The target was an RNA polymerase sigma-70 region 4 domain-containing protein from Solibaculum mannosilyticum. Its binding site was mostly helical, mixing charged and hydrophobic side chains, and included a short loop.

Target sequence: MTAKEYLSRYLVAKREIDILLDQRQQLWEMMTKVTPTLQADRVQGGKPGKTEEIRAMYSDLENEIFERYKKMADLMLEVKHAIYGVQNDAQRRVLEYRYINGMTFEKIAVKTDYSWRQVCRIHGKALQKIKMS

The binder was a 123-residue nanobody, starting from this sequence: QVQLQESGGGLVQAGGSLRLSCTASGRTFIINTMGWFRQAPGKEREFVATVGWRGGNIDYADSVKGRFTISRDNAKNTVYLQMNSLKPEDTAVYYCAADLDNSGGRVEEYIYWGQGTQVTVSS

This is the structural model for those sequences.
């Protein structure tokens, strides 16, 4: 695993959660398009109706999102710990903007008033200082 | 969490053609941009072609425009580089790369890299 891959694990976890949140929103919209006065109208004692199946999918998805948030929090702490081990202030700031805040190198250049080339150079040196554990 | 495997490299005569393939495995649903980069001996790795999500946002290096075509098959998690009218200057190790964002030809943005496949164009 490269240092870049190691540090990106928090951003990856955030992307996974964003995808699941979009799926949850879609299921919520499906659930709420049934009028509230018909919510109690479902088959009992037999096979679940479509509304009950959608509610079960929504509940399962909420549980998965919750578990993913817990893992993301652990990854954030691991990645921040590795970044804070970098002694040079400019190098540490570039890593935080990139791997914690999720900024592109173009955005980091604007934020820091460095050229894009300088940001890439600082980033490359910063990666050499990362201790993965 | 994402692995990239290139294939299709080899030796070809000038004016010939090759098709490179790169298959992504692992957590491939997080990938937005995929592309090809190349590195000749003694040179820095350079942009060749990139393609975004759903096969749009295609970009090419000026040196390969009109000769190379990038395409993407999301069902197979595979990106292709069709290389036509090959020149000795195209000789390099070709690398597949992938990123979470729309990174274009910016080498430094790319997180995931393949092992590379050698392309040699003889005169």

Residues are numbered sequentially along each chain, not by an antibody scheme. All structures and binding effects described here were computed, and none was measured. Each variant was compared with the parent sequence, meaning the best design up to that point.

The first variant was S103T/Y112F, in the binder's CDR3. S103 had no steady target contact, while Y112 rested against the target's E5. The pair came out ahead in the prediction and became the parent sequence. T103 remained free, and F112 only grazed E5 and V12. These contacts did not explain the gain, and neither replacement could be credited alone.

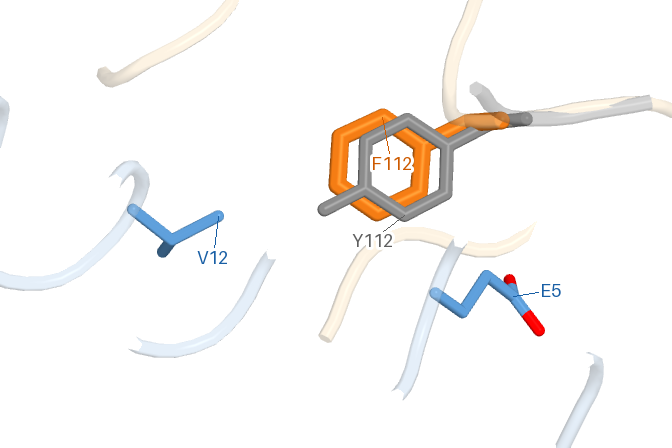
Y112F near target E5 and V12, with the old side chain in gray, the new one in orange and target residues in blue. These views use one predicted model apiece and draw its polar contacts as dashes; the text counts only contacts that most of the models share.

R106P replaced a CDR3 arginine that had no steady target contact in this parent. Predicted binding was far weaker, and no reliable pose emerged. Proline restricts the backbone and lacks an amide hydrogen, so it may have disturbed the shape of the loop.

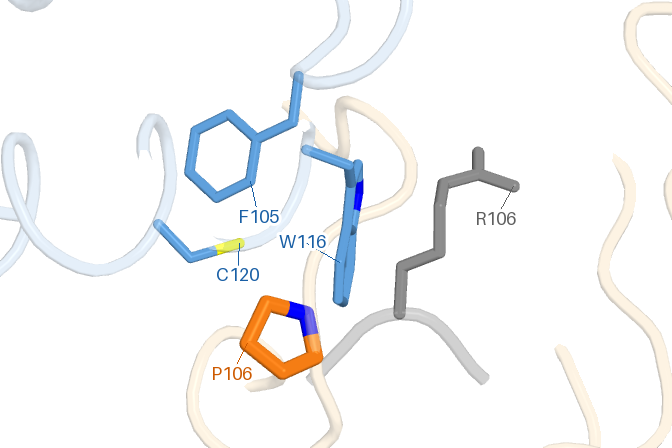
R106P with target F105, W116 and C120.

E109L/Y110E altered adjacent CDR3 residues. E109 formed a salt bridge and a backbone hydrogen bond with the target's R98, hydrogen-bonded to the F105 backbone, and lay against R98, T104 and F105. The backbone of Y110 bonded to the target's K4. The variant was predicted to be strongly deleterious and could not be placed with confidence. Leucine cannot reproduce a carboxylate's polar contacts, although Y110E may also have contributed.

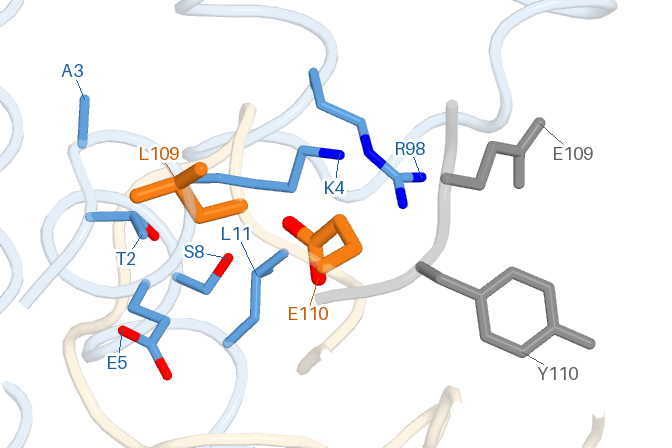
E109L/Y110E laid onto the parent's pose, near target K4, E5, S8 and R98.

In CDR1, R27N replaced an arginine that formed a salt bridge with the target's E16 but also sat close to its positively charged R68. The predicted effect was positive, and N27 was carried forward. Asparagine hydrogen-bonded to E16, while binder E108 lost contact with W116, and E109 with T104. A neutral amide probably suited this spot because it could engage the acid without repelling R68.

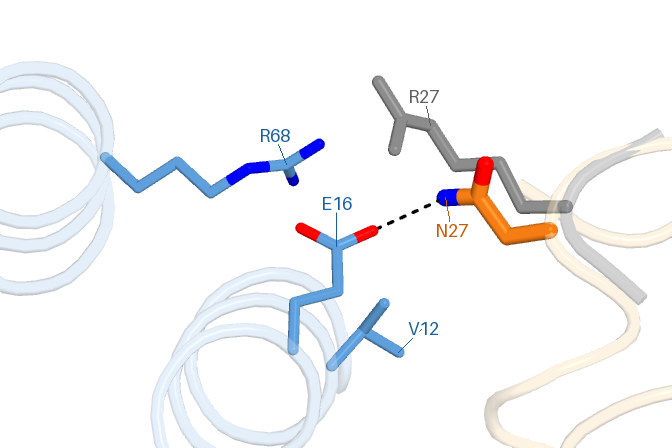
R27N with target V12, E16 and R68.

L100F enlarged a CDR3 residue that nestled against the target's L11 and V12 and hydrogen-bonded through its backbone to R15. It came out far behind in the prediction. The ring touched L11, V12 and R15, but the backbone bond disappeared, as did the salt bridge from binder D101 to R15. The extra bulk probably shifted the loop out of position.

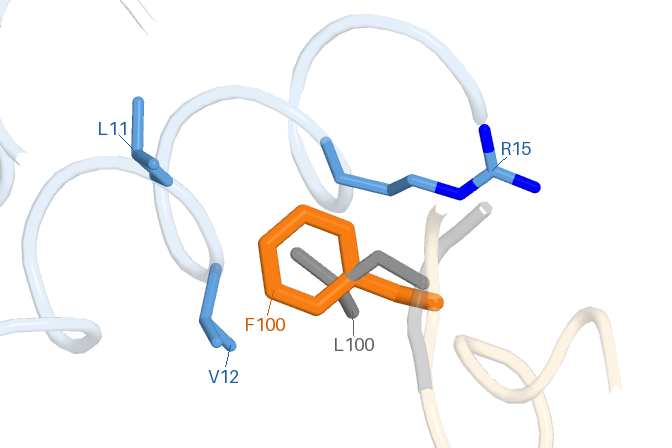
L100F with target L11, V12 and R15.

E109W put a large aromatic in place of the glutamate that contacted and hydrogen-bonded to the target's R98 and F105. This was predicted to weaken binding greatly. Tryptophan lay against F105, E106 and W116 but made none of the former hydrogen bonds. Binder R106 gained a salt bridge to E106, and I111 left E5. The new contacts apparently could not make up for the lost polar anchoring.

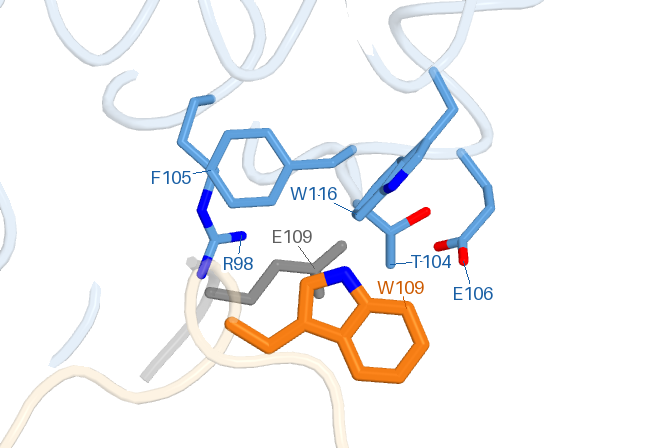
E109W with target R98, T104, F105, E106 and W116.

W53T/E109W combined the same replacement of that glutamate with one in CDR2, where W53 had no steady target contact. The predicted effect was strongly negative. T53 also stayed clear of the target, and W109 touched F105 and E106 without hydrogen bonds. Since E109W alone had fared similarly, it was probably enough to explain the result.

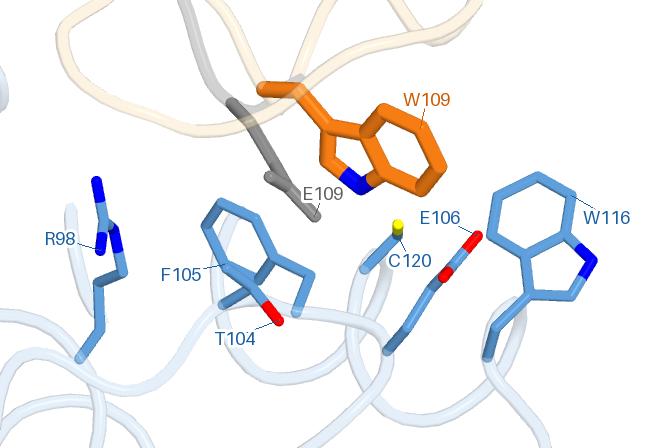
E109W with target R98, F105, E106 and W116.

R106P/E109W changed the arginine, which now rested on the target's W116, along with the glutamate at R98 and F105. Predicted binding was much weaker, with no dependable pose. Each replacement had been unfavorable alone, and together they may have both distorted the loop and removed its anchor.

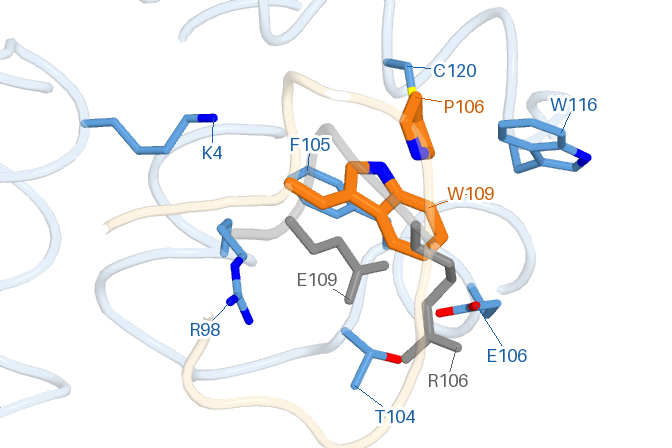
R106P/E109W with target R98, F105, W116 and C120.

In E109W/I111T, the glutamate at R98 and F105 was replaced together with a CDR3 isoleucine lying against the target's E5 and S8. The pair fell far behind in the prediction, and its position on the target was uncertain. The lost glutamate could account for this, leaving the threonine's share unclear.

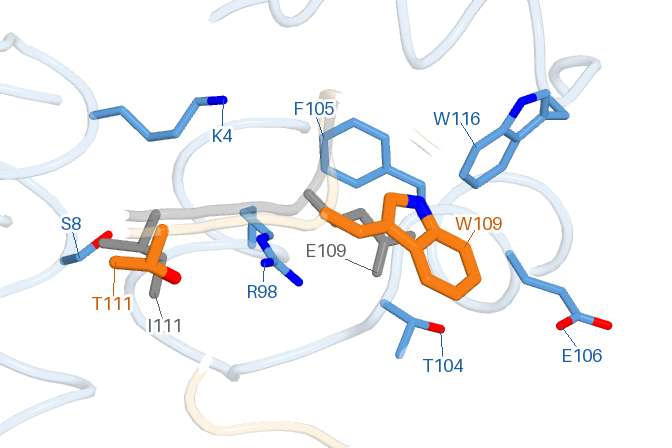
E109W/I111T laid onto the parent's pose, near target K4, S8, R98 and F105.

D101S/I111V removed a CDR3 aspartate that formed a salt bridge with the target's R15 and shortened the isoleucine at E5 and S8. It was predicted to be highly deleterious. V111 kept those contacts, but S101 made no steady ones. The backbone bond to R15 passed from binder L100 to I30, and F112 settled against E5. Losing the charge pair was a plausible cause, though neither replacement was tested alone.

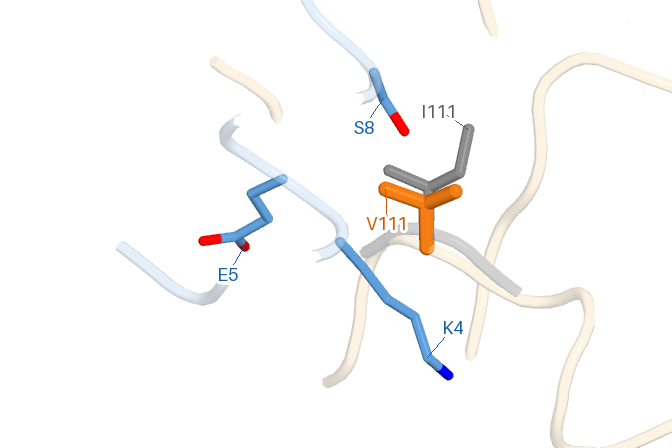
I111V with target K4, E5 and S8.

I111T by itself placed a smaller, polar side chain where isoleucine met the target's E5 and S8. Predicted binding was far weaker, and the model gave no trustworthy pose. Threonine keeps the branched shape but offers less nonpolar surface, which probably mattered against this helix.

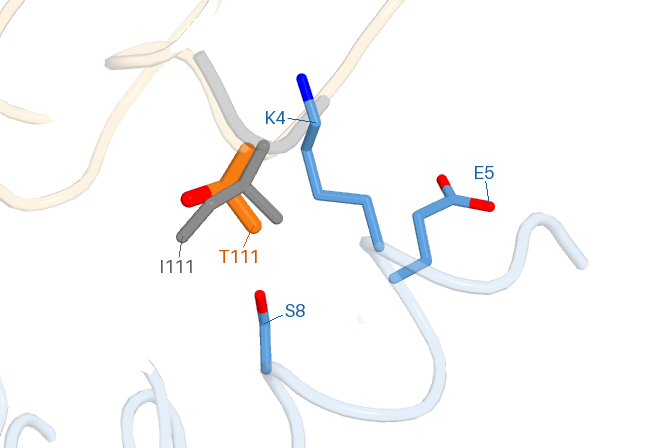
I111T laid onto the parent's pose, near target K4, E5 and S8.

R106P was then tried alone on the current parent sequence, where the arginine leaned on the target's W116. It came out behind in the prediction. Proline touched F105, W116 and C120, binder I30 gained a backbone bond to R15, and E109 reached T104, while I111 lost E5. Despite the added contacts, backbone restriction remained a plausible cost.

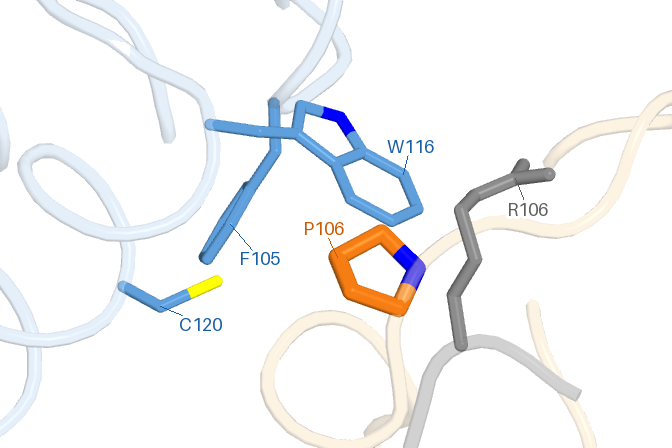
R106P with target F105, W116 and C120.

N32Y introduced an aromatic ring at a CDR1 position with no steady target contact. The replacement was predicted to be beneficial and joined the parent sequence. Y32 only brushed the target's V12, but its neighbors rearranged. Binder I31 now lay against R15 and bonded to it through the backbone, while I30 moved from V12 and R15 to I19, which F29 left. The benefit may therefore have come indirectly, from a reseating of CDR1.

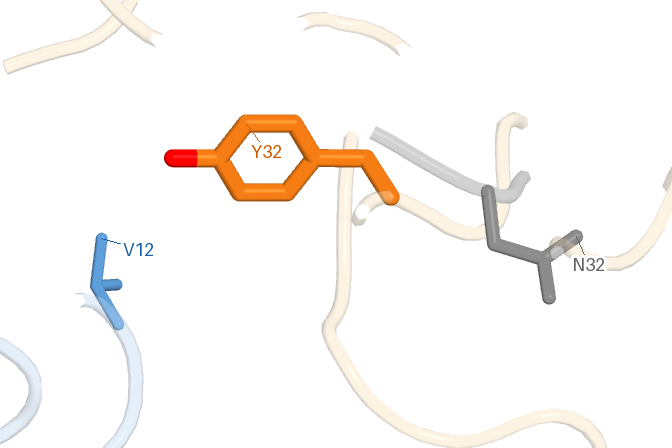
N32Y with target V12.

On this new parent, I111T replaced an isoleucine touching the target's K4, E5 and S8. The predicted effect was negative. Threonine kept K4 and E5 but lost S8. Binder Q1 gained contacts with M1 and E5, whereas T103 left T104 and F112 left V12. The smaller side chain again seemed to cover the helix less well.

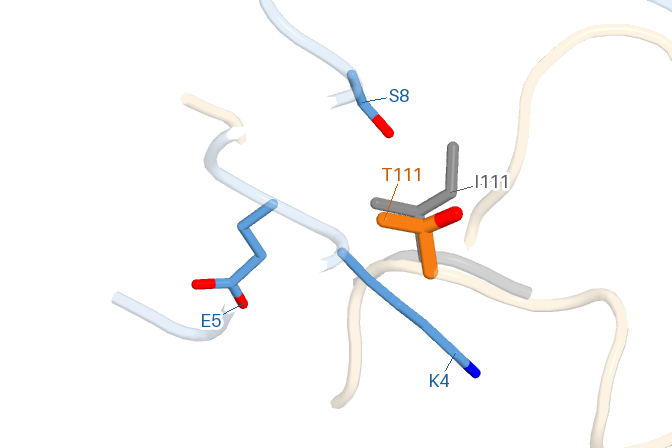
I111T with target K4, E5 and S8.

L100K/Y110F changed the leucine that met the target's L11, V12 and R15, and the tyrosine whose backbone bonded to K4. The variant was predicted to weaken binding greatly, and no convincing pose was found. Lysine would bring a positive charge onto a hydrophobic patch beside R15, a likely mismatch, but the effect of Y110F was not separated.

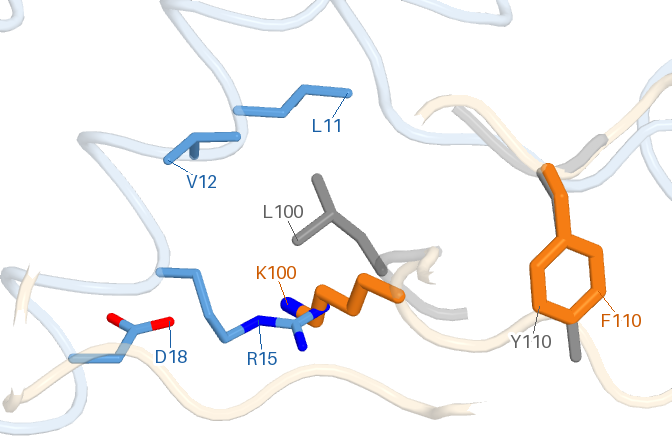
L100K/Y110F laid onto the parent's pose, near target L11, V12, R15 and D18.

R106P/E109W was also applied to this parent, in which the arginine touched the target's W116 and the glutamate bonded to R98 and F105. It came out far behind in the prediction. P106 retained W116, while W109 contacted F105 and E106 without hydrogen bonds. Binder W53 reached I19 and D101 paired with R15, but N27 lost its bond to E16, and D101 and T103 left T104. Changes within CDR3 thus appeared to unsettle distant contacts too.

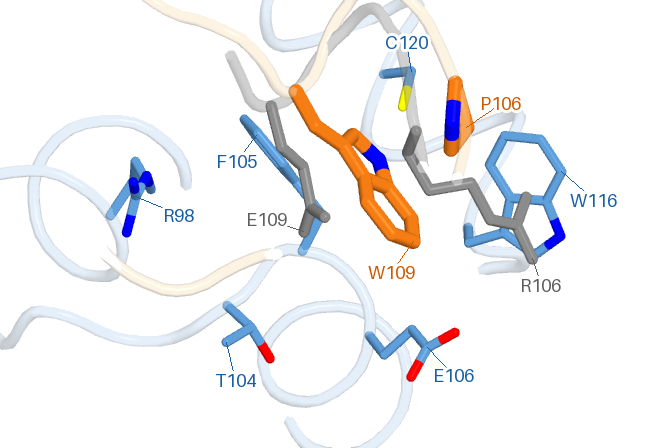
R106P/E109W with target R98, T104, F105, E106 and W116.

E109W alone, on the same parent, again replaced the glutamate bonded to the target's R98 and F105. Predicted binding was weaker. Tryptophan touched F105 and E106, the hydrogen bonds were gone, and binder E108 lost contact with C120. This position seemed to need polar bonding more than added surface.

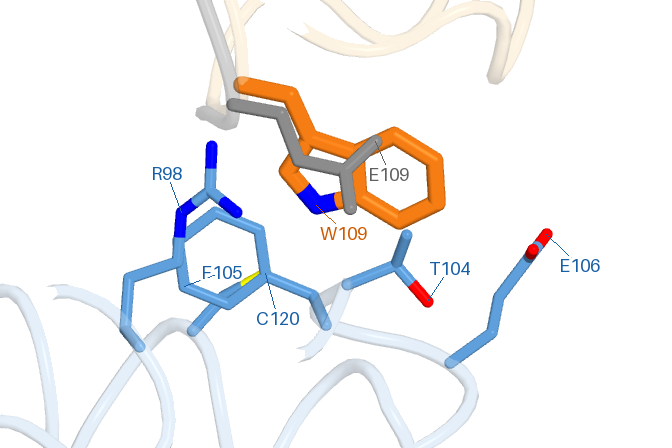
E109W with target R98, T104, F105, E106 and C120.

The best design overall carried R27N/N32Y/S103T/Y112F. It came out far ahead of the starting design in the prediction, with moderate confidence in its modelled interface.

Its sequence was: QVQLQESGGGLVQAGGSLRLSCTASGNTFIIYTMGWFRQAPGKEREFVATVGWRGGNIDYADSVKGRFTISRDNAKNTVYLQMNSLKPEDTAVYYCAADLDNTGGRVEEYIFWGQGTQVTVSS

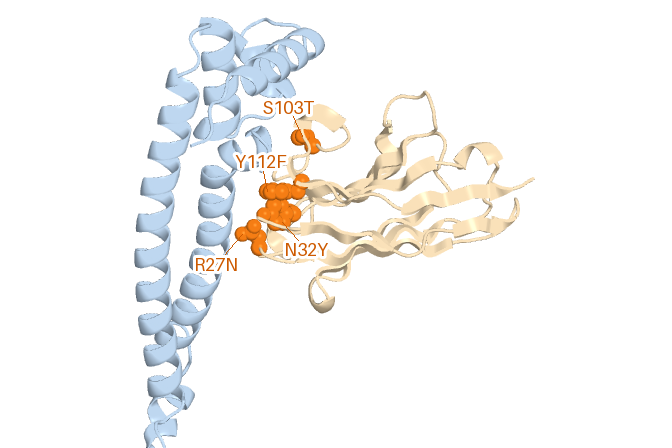
The whole final complex, with the target in pale blue, the binder in pale orange and side chains that differ from the start as orange spheres.

The predictions favored a binder whose CDR3 carried most of the interface. They preferred glutamate at binder position 109, bonded to the target's R98 and F105 backbone, leucine at 100 against L11 and V12, and isoleucine at 111 against K4, E5 and S8. Aspartate at 101, which ended up paired with R98 alongside D99, also looked worth keeping, on less direct evidence. Binder E108 and Y110 held the target's K4 through their backbones, and E108 also lay against F105, W116 and C120.

In CDR1, the predictions favored neutral, polar asparagine at 27, between the target's oppositely charged E16 and R68, and tyrosine at 32, with I30 and I31 covering the helix around R15 and I19. T103 and F112 were supported only as a pair. The replacements to avoid, by these predictions, were tryptophan at 109, proline at 106, threonine at 111, and phenylalanine or probably lysine at 100. Larger side chains and extra contacts were not favored when they came at the expense of the hydrogen bonds holding CDR3 to the target.